Nanobody substitutions against a Bifidobacterium adolescentis XRE family regulator

The starting design is a 126-residue nanobody (VHH) that sits across helices and neighbouring loops of its target, an XRE family transcriptional regulator from Bifidobacterium adolescentis. All structures and outcomes described here are predictions from a structural model, and none has been checked by measurement.

Target sequence: MTYGNINDMASARIRAVMAAQNIPVAKVAEVWHQSVDMASRRINGTVELKLSEIDAFASNTGYKPIDFLADRFEIKMPALADVA

Starting design: QVQLQESGGGLVQAGGSLRLSCAASGSISDISITGWYRQAPGKEREFVAGILEGVDTSYADSVKGRFTISRDNAKNTVYLQMNSLKPEDTAVYYCAVFEFEMSPDNPGDITLKNYWGQGTQVTVSS

In silico complex, binder last:
Amino acid sequence: MTYGNINDMASARIRAVMAAQNIPVAKVAEVWHQSVDMASRRINGTVELKLSEIDAFASNTGYKPIDFLADRFEIKMPALADVA
Amino acid sequence: QVQLQESGGGLVQAGGSLRLSCAASGSISDISITGWYRQAPGKEREFVAGILEGVDTSYADSVKGRFTISRDNAKNTVYLQMNSLKPEDTAVYYCAVFEFEMSPDNPGDITLKNYWGQGTQVTVSS
Repeated sequence: MTYGNINDMASARIRAVMAAQNIPVAKVAEVWHQSVDMASRRINGTVELKLSEIDAFASNTGYKPIDFLADRFEIKMPALADVA
Repeated sequence: QVQLQESGGGLVQAGGSLRLSCAASGSISDISITGWYRQAPGKEREFVAGILEGVDTSYADSVKGRFTISRDNAKNTVYLQMNSLKPEDTAVYYCAVFEFEMSPDNPGDITLKNYWGQGTQVTVSS
């Protein structure tokens, strides 16, 4: 399988990092200086991402901005506590 | 609501192979991460392999080149092919799904949901 386009790929990878690092939409909205609604539309892929948004998102996650656009992406999943 | 069932575990000699399956009893969204974790006695649960929306794959360094994760969307099932098994791979292996759910009433409200299987034992004898 492949992603439909580069924006779908980048948004999917952003969502993966949000899930892995437990980053809520409100925090992403803060980082992007956007409303929650604006951020959500970019996160879910209905509005295209700007390179500046990818750069800002990456800066506190341990990923480089290019990782969101590269041919391969490694999901860094944290160790999790006991299963609830 | 998703329920996960692991299968394919067992006892195998070092150097052997096993294929684990994780079948979901409900729909898994295409915007999800499915992964395998393992927990050996006396250790914390650790990441083994993950697959993002059936495309991007990631592996722990300790399993790279030996393990392969894949997804069969038609069967709603994720597999972990484990080759060249070593005694240190002995653990309970857990399937996990991390899913983004969008509220139909509030499309801007994305919720993260975690689902875990009950685990399947893999024992690798020397």

Residues are numbered sequentially along each chain, not by an antibody scheme. In the binder's CDR2, Val55 lies along the target's N-terminus, while Asp56 and Glu53 form salt bridges with target Arg13 and Arg15, respectively. CDR1 and CDR3 cover the target helix around Arg15, Ala16 and Ala19. The framework meets the target's C-terminal stretch, with binder Lys64 paired with target Glu74 and binder Phe47 against target Met77. This design is the current lead at the outset.

Here is the prediction for the first candidate, Ile31→Arg + Val55→Leu + Asp56→Ala + Leu112→Met: binding is down. No reliable pose emerges, so only the old contacts offer clues. Alanine cannot keep Asp56's salt bridge with target Arg13 or its hydrogen bond to target Tyr3, and Arg31 puts a positive charge where isoleucine lay against target Arg15. Either could contribute.

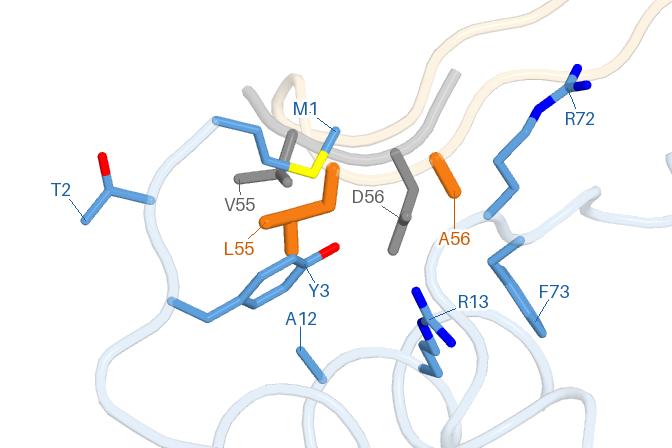
Val55→Leu and Asp56→Ala near target Met1, Tyr3 and Arg13, with old side chains in gray, new ones in orange and target residues in blue. Throughout, dashed lines are the polar contacts of just the one model drawn; the text counts only contacts that most of the models share.

With Gly108→Asn, predicted affinity for the target will probably stay put. The CDR3 glycine only grazes target Val25, Val36 and Ser40, whereas asparagine rests on target Asp37 and makes a backbone hydrogen bond to Ser40. These contacts bring no evident gain, and the substitution is not kept.

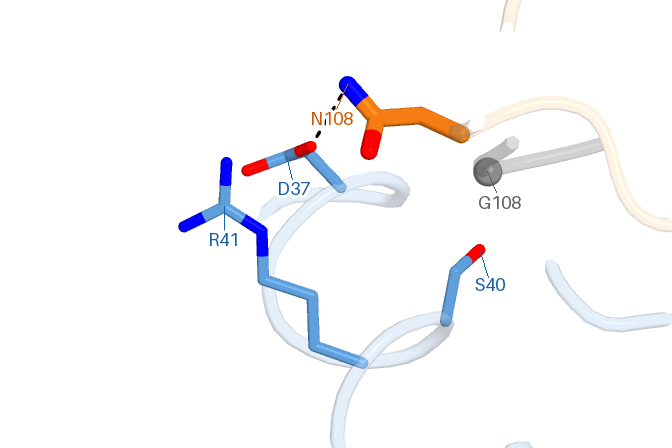
Gly108→Asn beside target Asp37, Ser40 and Arg41.

Under Gly54→Ala + Ser58→Asp + Ile110→Ala, interaction with the target is predicted to be disfavoured. The binder cannot be placed with confidence. In the current lead, Ser58 hydrogen-bonds to the backbone of target Ile75 and lies against target Glu74, which may repel an aspartate. Alanine at 110 also shortens the side chain that reached target Val25.

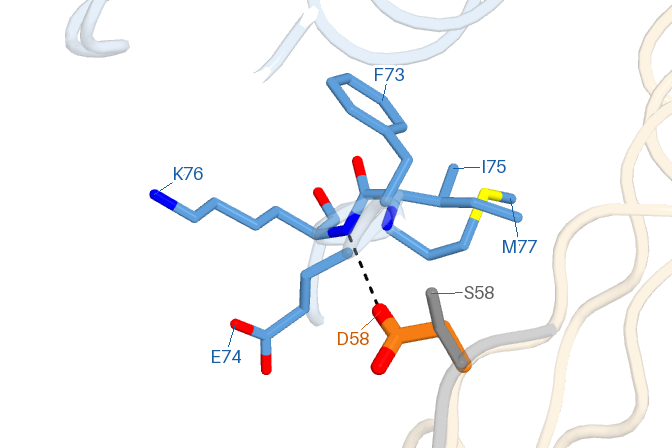
Ser58→Asp beside target Phe73, Glu74 and Ile75.

The Ile31→Pro + Leu52→Ala + Pro107→Gly candidate is expected to bind less tightly than the current lead. Its pose is uncertain. Leu52 had filled the space among target Ala12, Arg13, Ala16 and Ile75, which alanine is probably too small to do. Ile31 had touched target Arg15 and Pro107 had no lasting contact, but adding or removing proline could reshape either loop.

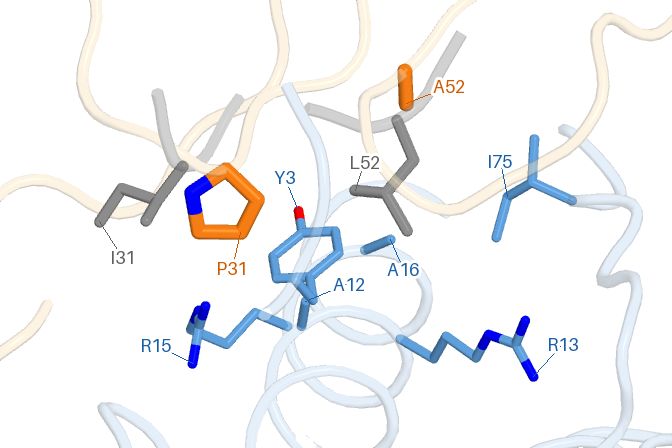
Leu52→Ala and Ile31→Pro with target Ala12, Arg13, Arg15, Ala16 and Ile75.

In this model, Val55→Gly + Asp56→Ser + Gly108→Asn + Ile110→Pro appears to leave the nanobody worse at binding. Again there is no dependable pose. Glycine removes the side chain that covered target Met1, Thr2 and Tyr3, serine lacks the charge that paired with target Arg13, and proline replaces the isoleucine against target Val25. Since Gly108→Asn is neutral alone, suspicion falls on these three.

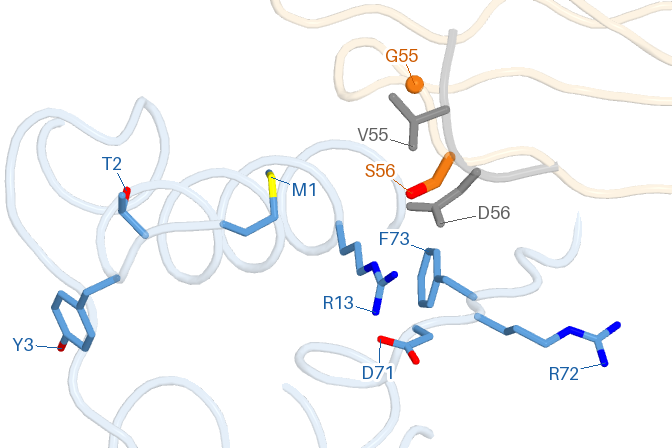
Asp56→Ser and Val55→Gly with target Met1, Thr2, Tyr3 and Arg13.

The call for Ile31→Leu + Ile51→Ala + Phe100→Leu is that predicted binding is down. The model settles on no clear arrangement. Phe100 had spread over target Arg15, Met18 and Ala19, and Ile31 had met Arg15, so the leucines may fit that helix less well. Ile51 had no stable target contact and may instead support CDR2. The starting design remains the current lead.

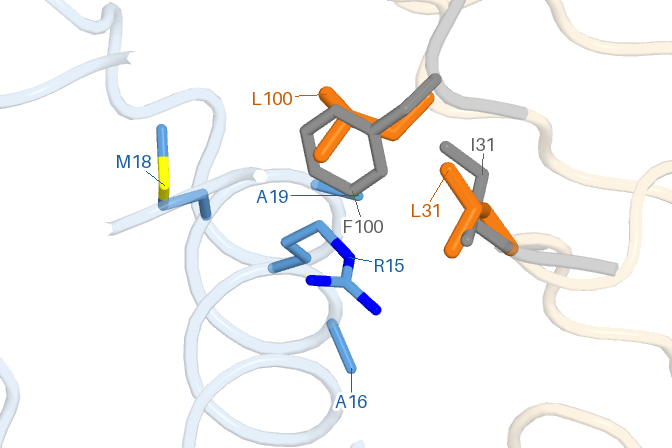
Phe100→Leu and Ile31→Leu with target Arg15, Ala16, Met18 and Ala19.

With Phe100→Tyr + Glu101→Asp + Gly108→Asn + Leu112→Phe, affinity is predicted to increase greatly. Tyr100 stays on target Arg15 and Met18 and trades Ala19 for Ile43. Phe112 keeps leucine's contact with target Ala19 and extends to Met18. Asp101 makes no persistent contact, and Asn108 only brushes target Pro24 and Ala26. Elsewhere, binder Pro107 gains packing and a backbone-to-backbone hydrogen bond with target Ala26, while binder Asp56 and Ser58 lose some packing.

Fuller coverage of the nonpolar patch around target Met18 is a plausible cause, though no single substitution can be credited. All four carry forward in the new current lead.

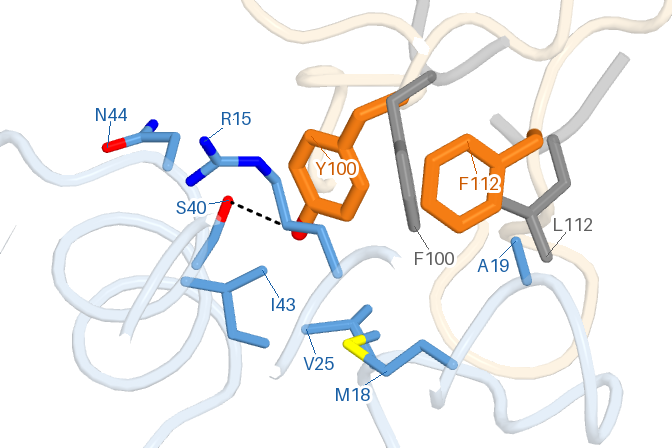
Phe100→Tyr and Leu112→Phe with target Arg15, Met18, Ala19 and Ile43.

The Ile31→Val + Leu52→Phe + Met102→Pro candidate should, by prediction, bind less tightly than the current lead. Val31 settles against target Arg15, and Phe52 touches target Ala12 as well as Ala16. However, Pro102 gives up methionine's contact with target Asn44 and scarcely reaches Ser40, while binder Val55 leaves target Thr2. Proline may constrain CDR3, or the larger ring may displace CDR2.

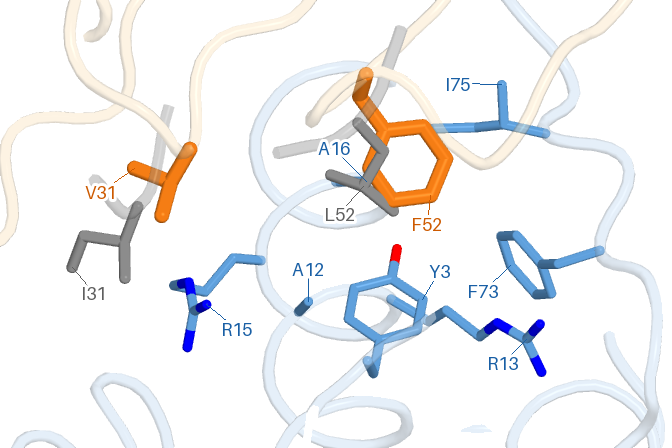
Leu52→Phe and Ile31→Val with target Ala12, Arg15 and Ala16.

As modelled, Asn108→Leu appears to make the nanobody a worse binder. Asparagine had lain lightly by target Pro24 and Ala26, whereas leucine rests on target Val36. Neighbouring binder Pro107 loses both its packing and its hydrogen bond with Ala26, which suggests that the new hydrophobic contact draws the loop away from a better position.

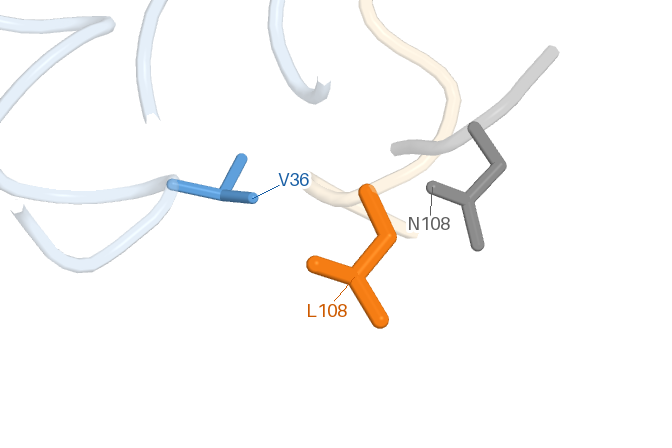
Asn108→Leu beside target Val36, with the old binder laid onto the new pose.

Here is the prediction for Ser58→Asp alone: binding is down. Serine's hydrogen bond to the backbone of target Ile75 disappears. Aspartate lies against target Glu74 and Ile75, bringing two negative charges together, and the salt bridge from binder Lys64 to Glu74 is lost. Charge repulsion is the likely cause, and serine stays.

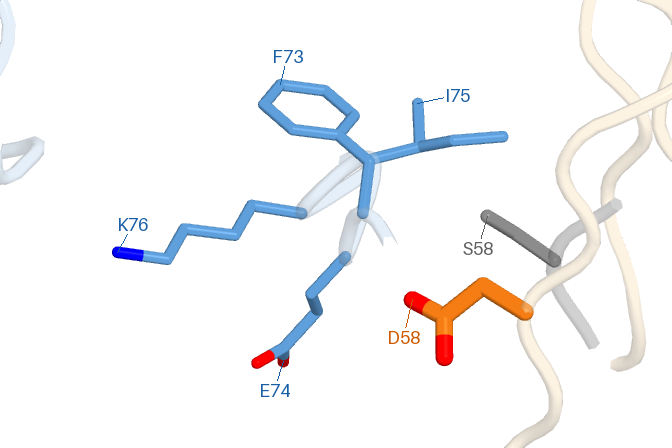
Ser58→Asp with target Glu74, Ile75 and Lys76.

In the event of Tyr59→Phe, modelled affinity will probably increase. The tyrosine only skims target Glu74 and the phenylalanine has no regular contact, so direct contacts do not explain the gain. Removing the hydroxyl may let the binder settle differently: its Ile33 reaches target Ala20 and its Asp56 regains target Phe73, although its Pro107 loses the hydrogen bond to target Ala26. This candidate becomes the current lead.

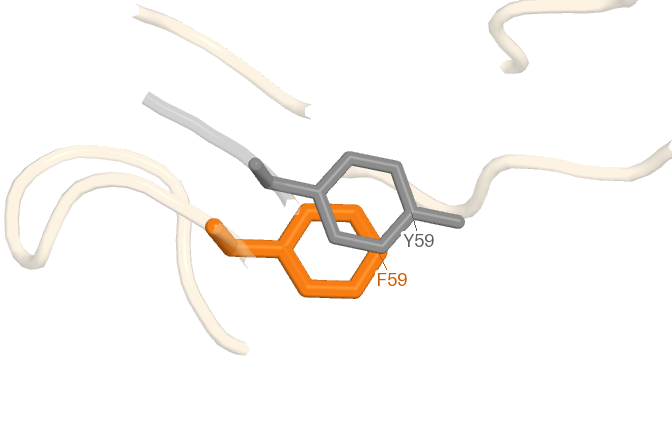
Tyr59→Phe, with no target residue close enough to be drawn.

Under Ile28→Leu + Ile31→Gln + Pro104→Asp, the interaction is expected to be strongly disfavoured. Positions 28 and 104 have no sustained target contact before or after. Gln31 gains packing and a hydrogen bond with target Arg15, but the pose shifts. Binder Ser32 loses its hydrogen bond to the backbone of target Ala16, and binder Ile33 and Leu52 leave target Ala20 and Phe73, respectively. The new bond may come at the expense of the surrounding fit.

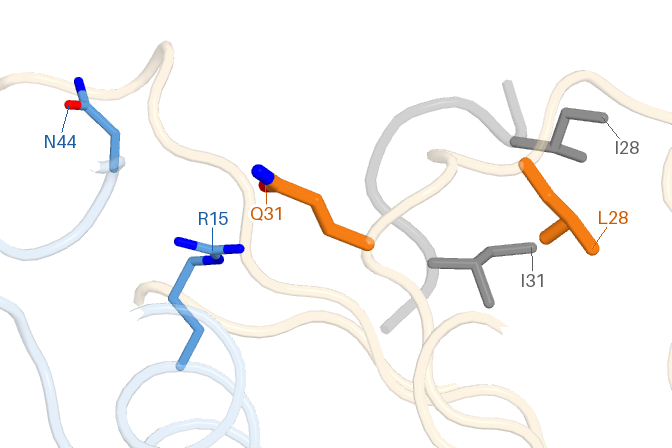
Ile31→Gln and Ile28→Leu with target Arg15 and Asn44, the old binder laid onto the new pose.

The Ile33→Met + Asp101→Phe + Thr111→Tyr candidate is predicted to bind far less tightly than the current lead. Ile33 had spanned target Ala16, Ala20, Ile75 and Met77, but methionine keeps only Ala16 and Met77, and the binder moves. Neither new aromatic ring finds a steady partner, where the old residues made glancing contact. Branched isoleucine may better fill the gap between the target's helix and C-terminal stretch, though its effect is not isolated.

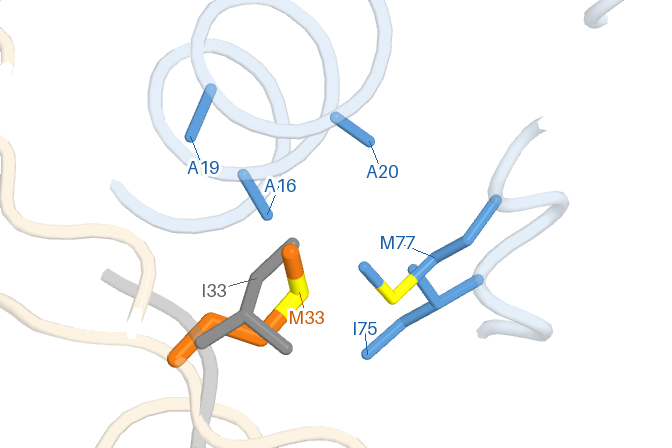
Ile33→Met among target Ala16, Ala20, Ile75 and Met77.

In this model, Ser58→Asp, now made alongside the retained Phe59, appears to leave the nanobody far worse at binding. This time the hydrogen bond to the backbone of target Ile75 survives, yet the carboxylate again sits near target Glu74. The pose changes, and binder Ser32, Ile33 and Leu52 part from target Ala16, Ala20 and Phe73, respectively. Like charge is common to both single-substitution results, which strengthens the case for repulsion.

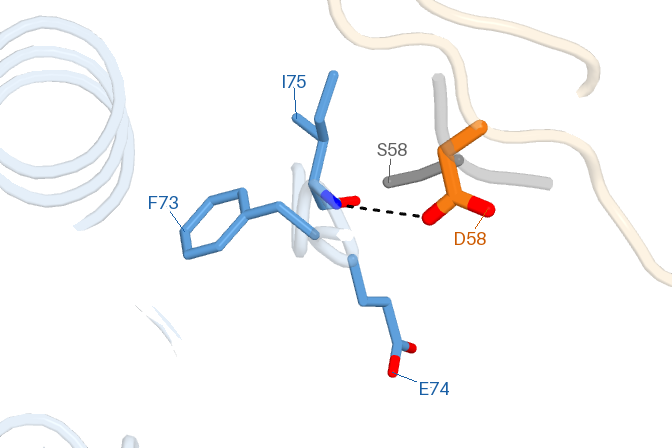
Ser58→Asp next to target Phe73, Glu74 and Ile75.

The call for Ile31→Gln alone is that computed binding is sharply down. Isoleucine has no consistent contact in the current lead, while glutamine leans on target Arg15 and hydrogen-bonds to the backbone of target Asn44. The binder shifts and sheds the same Ser32, Ile33 and Leu52 contacts. Glutamine is thus enough to cause a large loss, perhaps by pulling CDR1 toward polar partners.

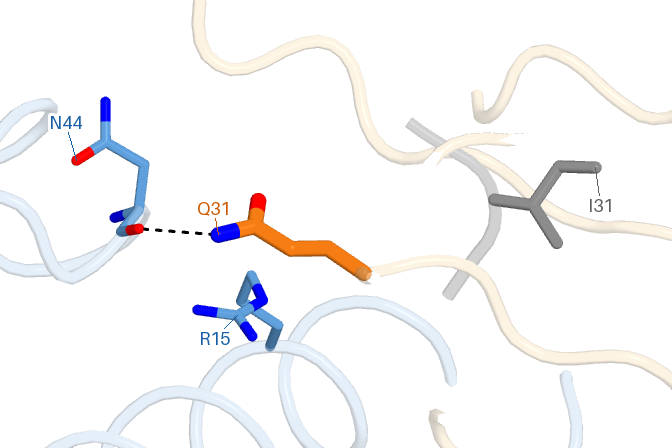
Ile31→Gln with target Arg15 and Asn44, the old binder laid onto the new pose.

With Ile33→Tyr + Gly54→Asn + Asp56→Trp, affinity is expected to decrease steeply. Trp56 abandons the salt bridge with target Arg13 and the hydrogen bonds to target Tyr3 and the Phe73 backbone, lying instead on target Gly4, Asp8, Met9 and Ala12. Tyr33 gains target Phe73 but loses Ala20 and Met77, and Asn54 finds no partner. The shifted pose suggests that the bulky rings do not fit the existing arrangement.

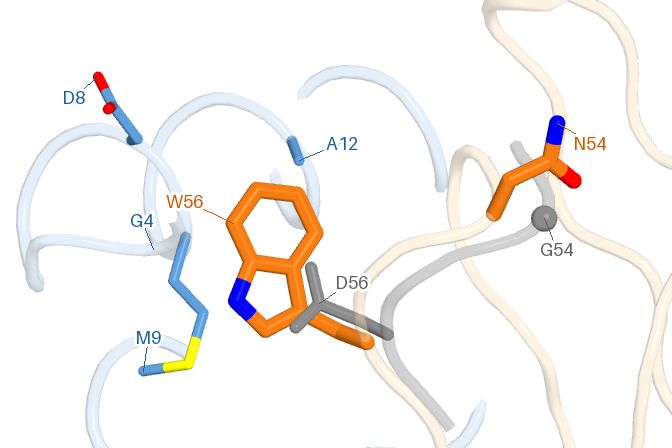
Asp56→Trp and Gly54→Asn with target Gly4, Asp8, Met9 and Ala12, the old binder laid onto the new pose.

Under Val55→Phe + Thr57→Phe + Asp101→Val, the modelled interaction is heavily disfavoured. Phe55 covers target Met1, Thr2 and Tyr3 just as valine did, and Phe57 hardly reaches target Phe73 and Glu74. Val101 loses aspartate's light touch on target Met18, Pro24 and Val25. Binder Ser32, Ile33 and Leu52 separate from target Ala16, Ala20 and Ile75, respectively, so the added bulk may disturb nearby packing. The current lead is unchanged.

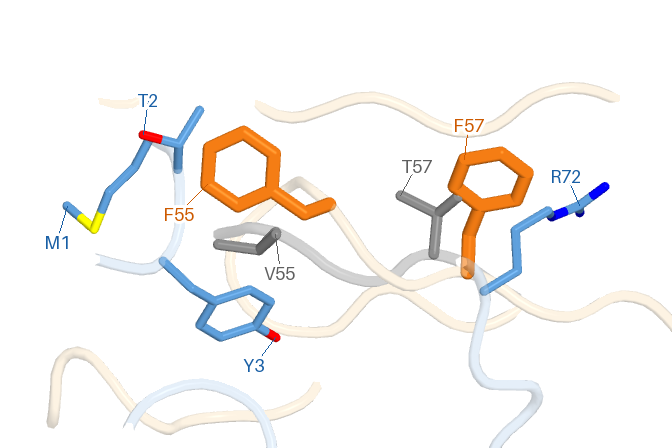
Val55→Phe and Thr57→Phe with target Met1, Thr2, Tyr3 and Arg72.

The Ser32→Ala + Tyr100→Thr + Thr111→Val candidate is expected to bind more tightly than the current lead. Ala32 exchanges serine's hydrogen bond to target Ala16 for packing against Arg15, so that bond appears dispensable. Thr100 keeps tyrosine's contact with target Arg15, hydrogen-bonds to its backbone and also touches Met18. Val111 has no lasting contact. In the framework, Tyr37 and Trp116 gain hydrogen bonds to the backbones of target Pro78 and Asp82, respectively. Smaller side chains may seat the helix more closely, though their contributions cannot be separated. All three are kept.

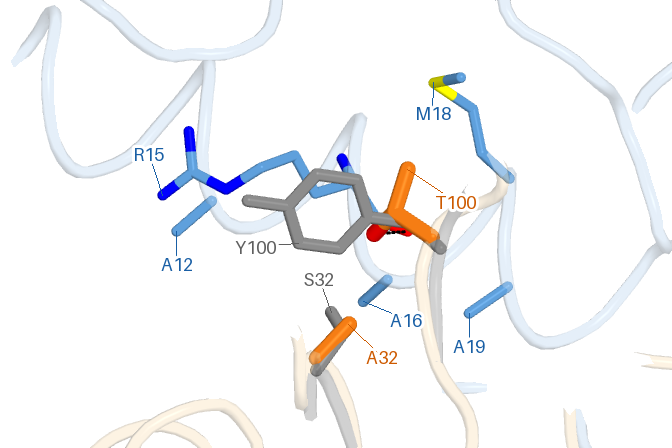
Tyr100→Thr and Ser32→Ala with target Arg15, Ala16 and Met18.

This candidate is the best overall, with a confidently modelled interface and far better predicted binding than the starting design. It carries Ser32→Ala + Tyr59→Phe + Phe100→Thr + Glu101→Asp + Gly108→Asn + Thr111→Val + Leu112→Phe.

Final design: QVQLQESGGGLVQAGGSLRLSCAASGSISDIAITGWYRQAPGKEREFVAGILEGVDTSFADSVKGRFTISRDNAKNTVYLQMNSLKPEDTAVYYCAVFETDMSPDNPNDIVFKNYWGQGTQVTVSS

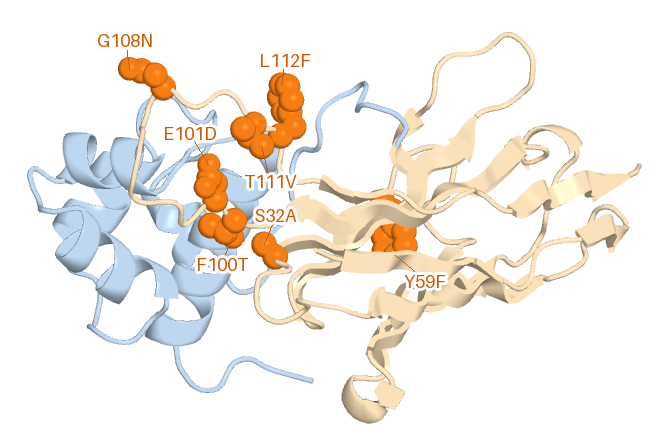
The whole final complex, with the target in pale blue, the binder in pale orange and side chains that differ from the start as orange spheres.

The predictions favour a binder that bridges the target's helix and C-terminal stretch with medium-sized aliphatic side chains: Ile33 against target Ala16, Ala20, Ile75 and Met77, and Leu52 against target Ala16, Phe73 and Ile75. Binder Phe47 and Phe98 add aromatic packing on target Met77, and binder Val55 covers the N-terminus. Around these, the favoured designs keep complementary charges, with binder Asp56, Glu53 and Lys64 facing target Arg13, Arg15 and Glu74, and a small, neutral hydrogen-bonding residue at binder position 58.

Near target Arg15 and Met18, the predictions favour binder Ala32 and Thr100, so position 100 need not be aromatic. Binder Asp101, Met102 and Phe112 extend the interface over target Asn22, Pro24, Val25 and Ile43. Of the retained substitutions, only Tyr59→Phe is shown to help alone, and the rest are supported as groups.

The clearest things to avoid in the binder are aspartate at 58, glutamine at 31 and leucine at 108, each of which lowers predicted binding by itself despite making new contacts. Grouped substitutions also argue, less directly, against replacing Ile33, Leu52 or Asp56 and against adding large rings to the contact face of CDR2.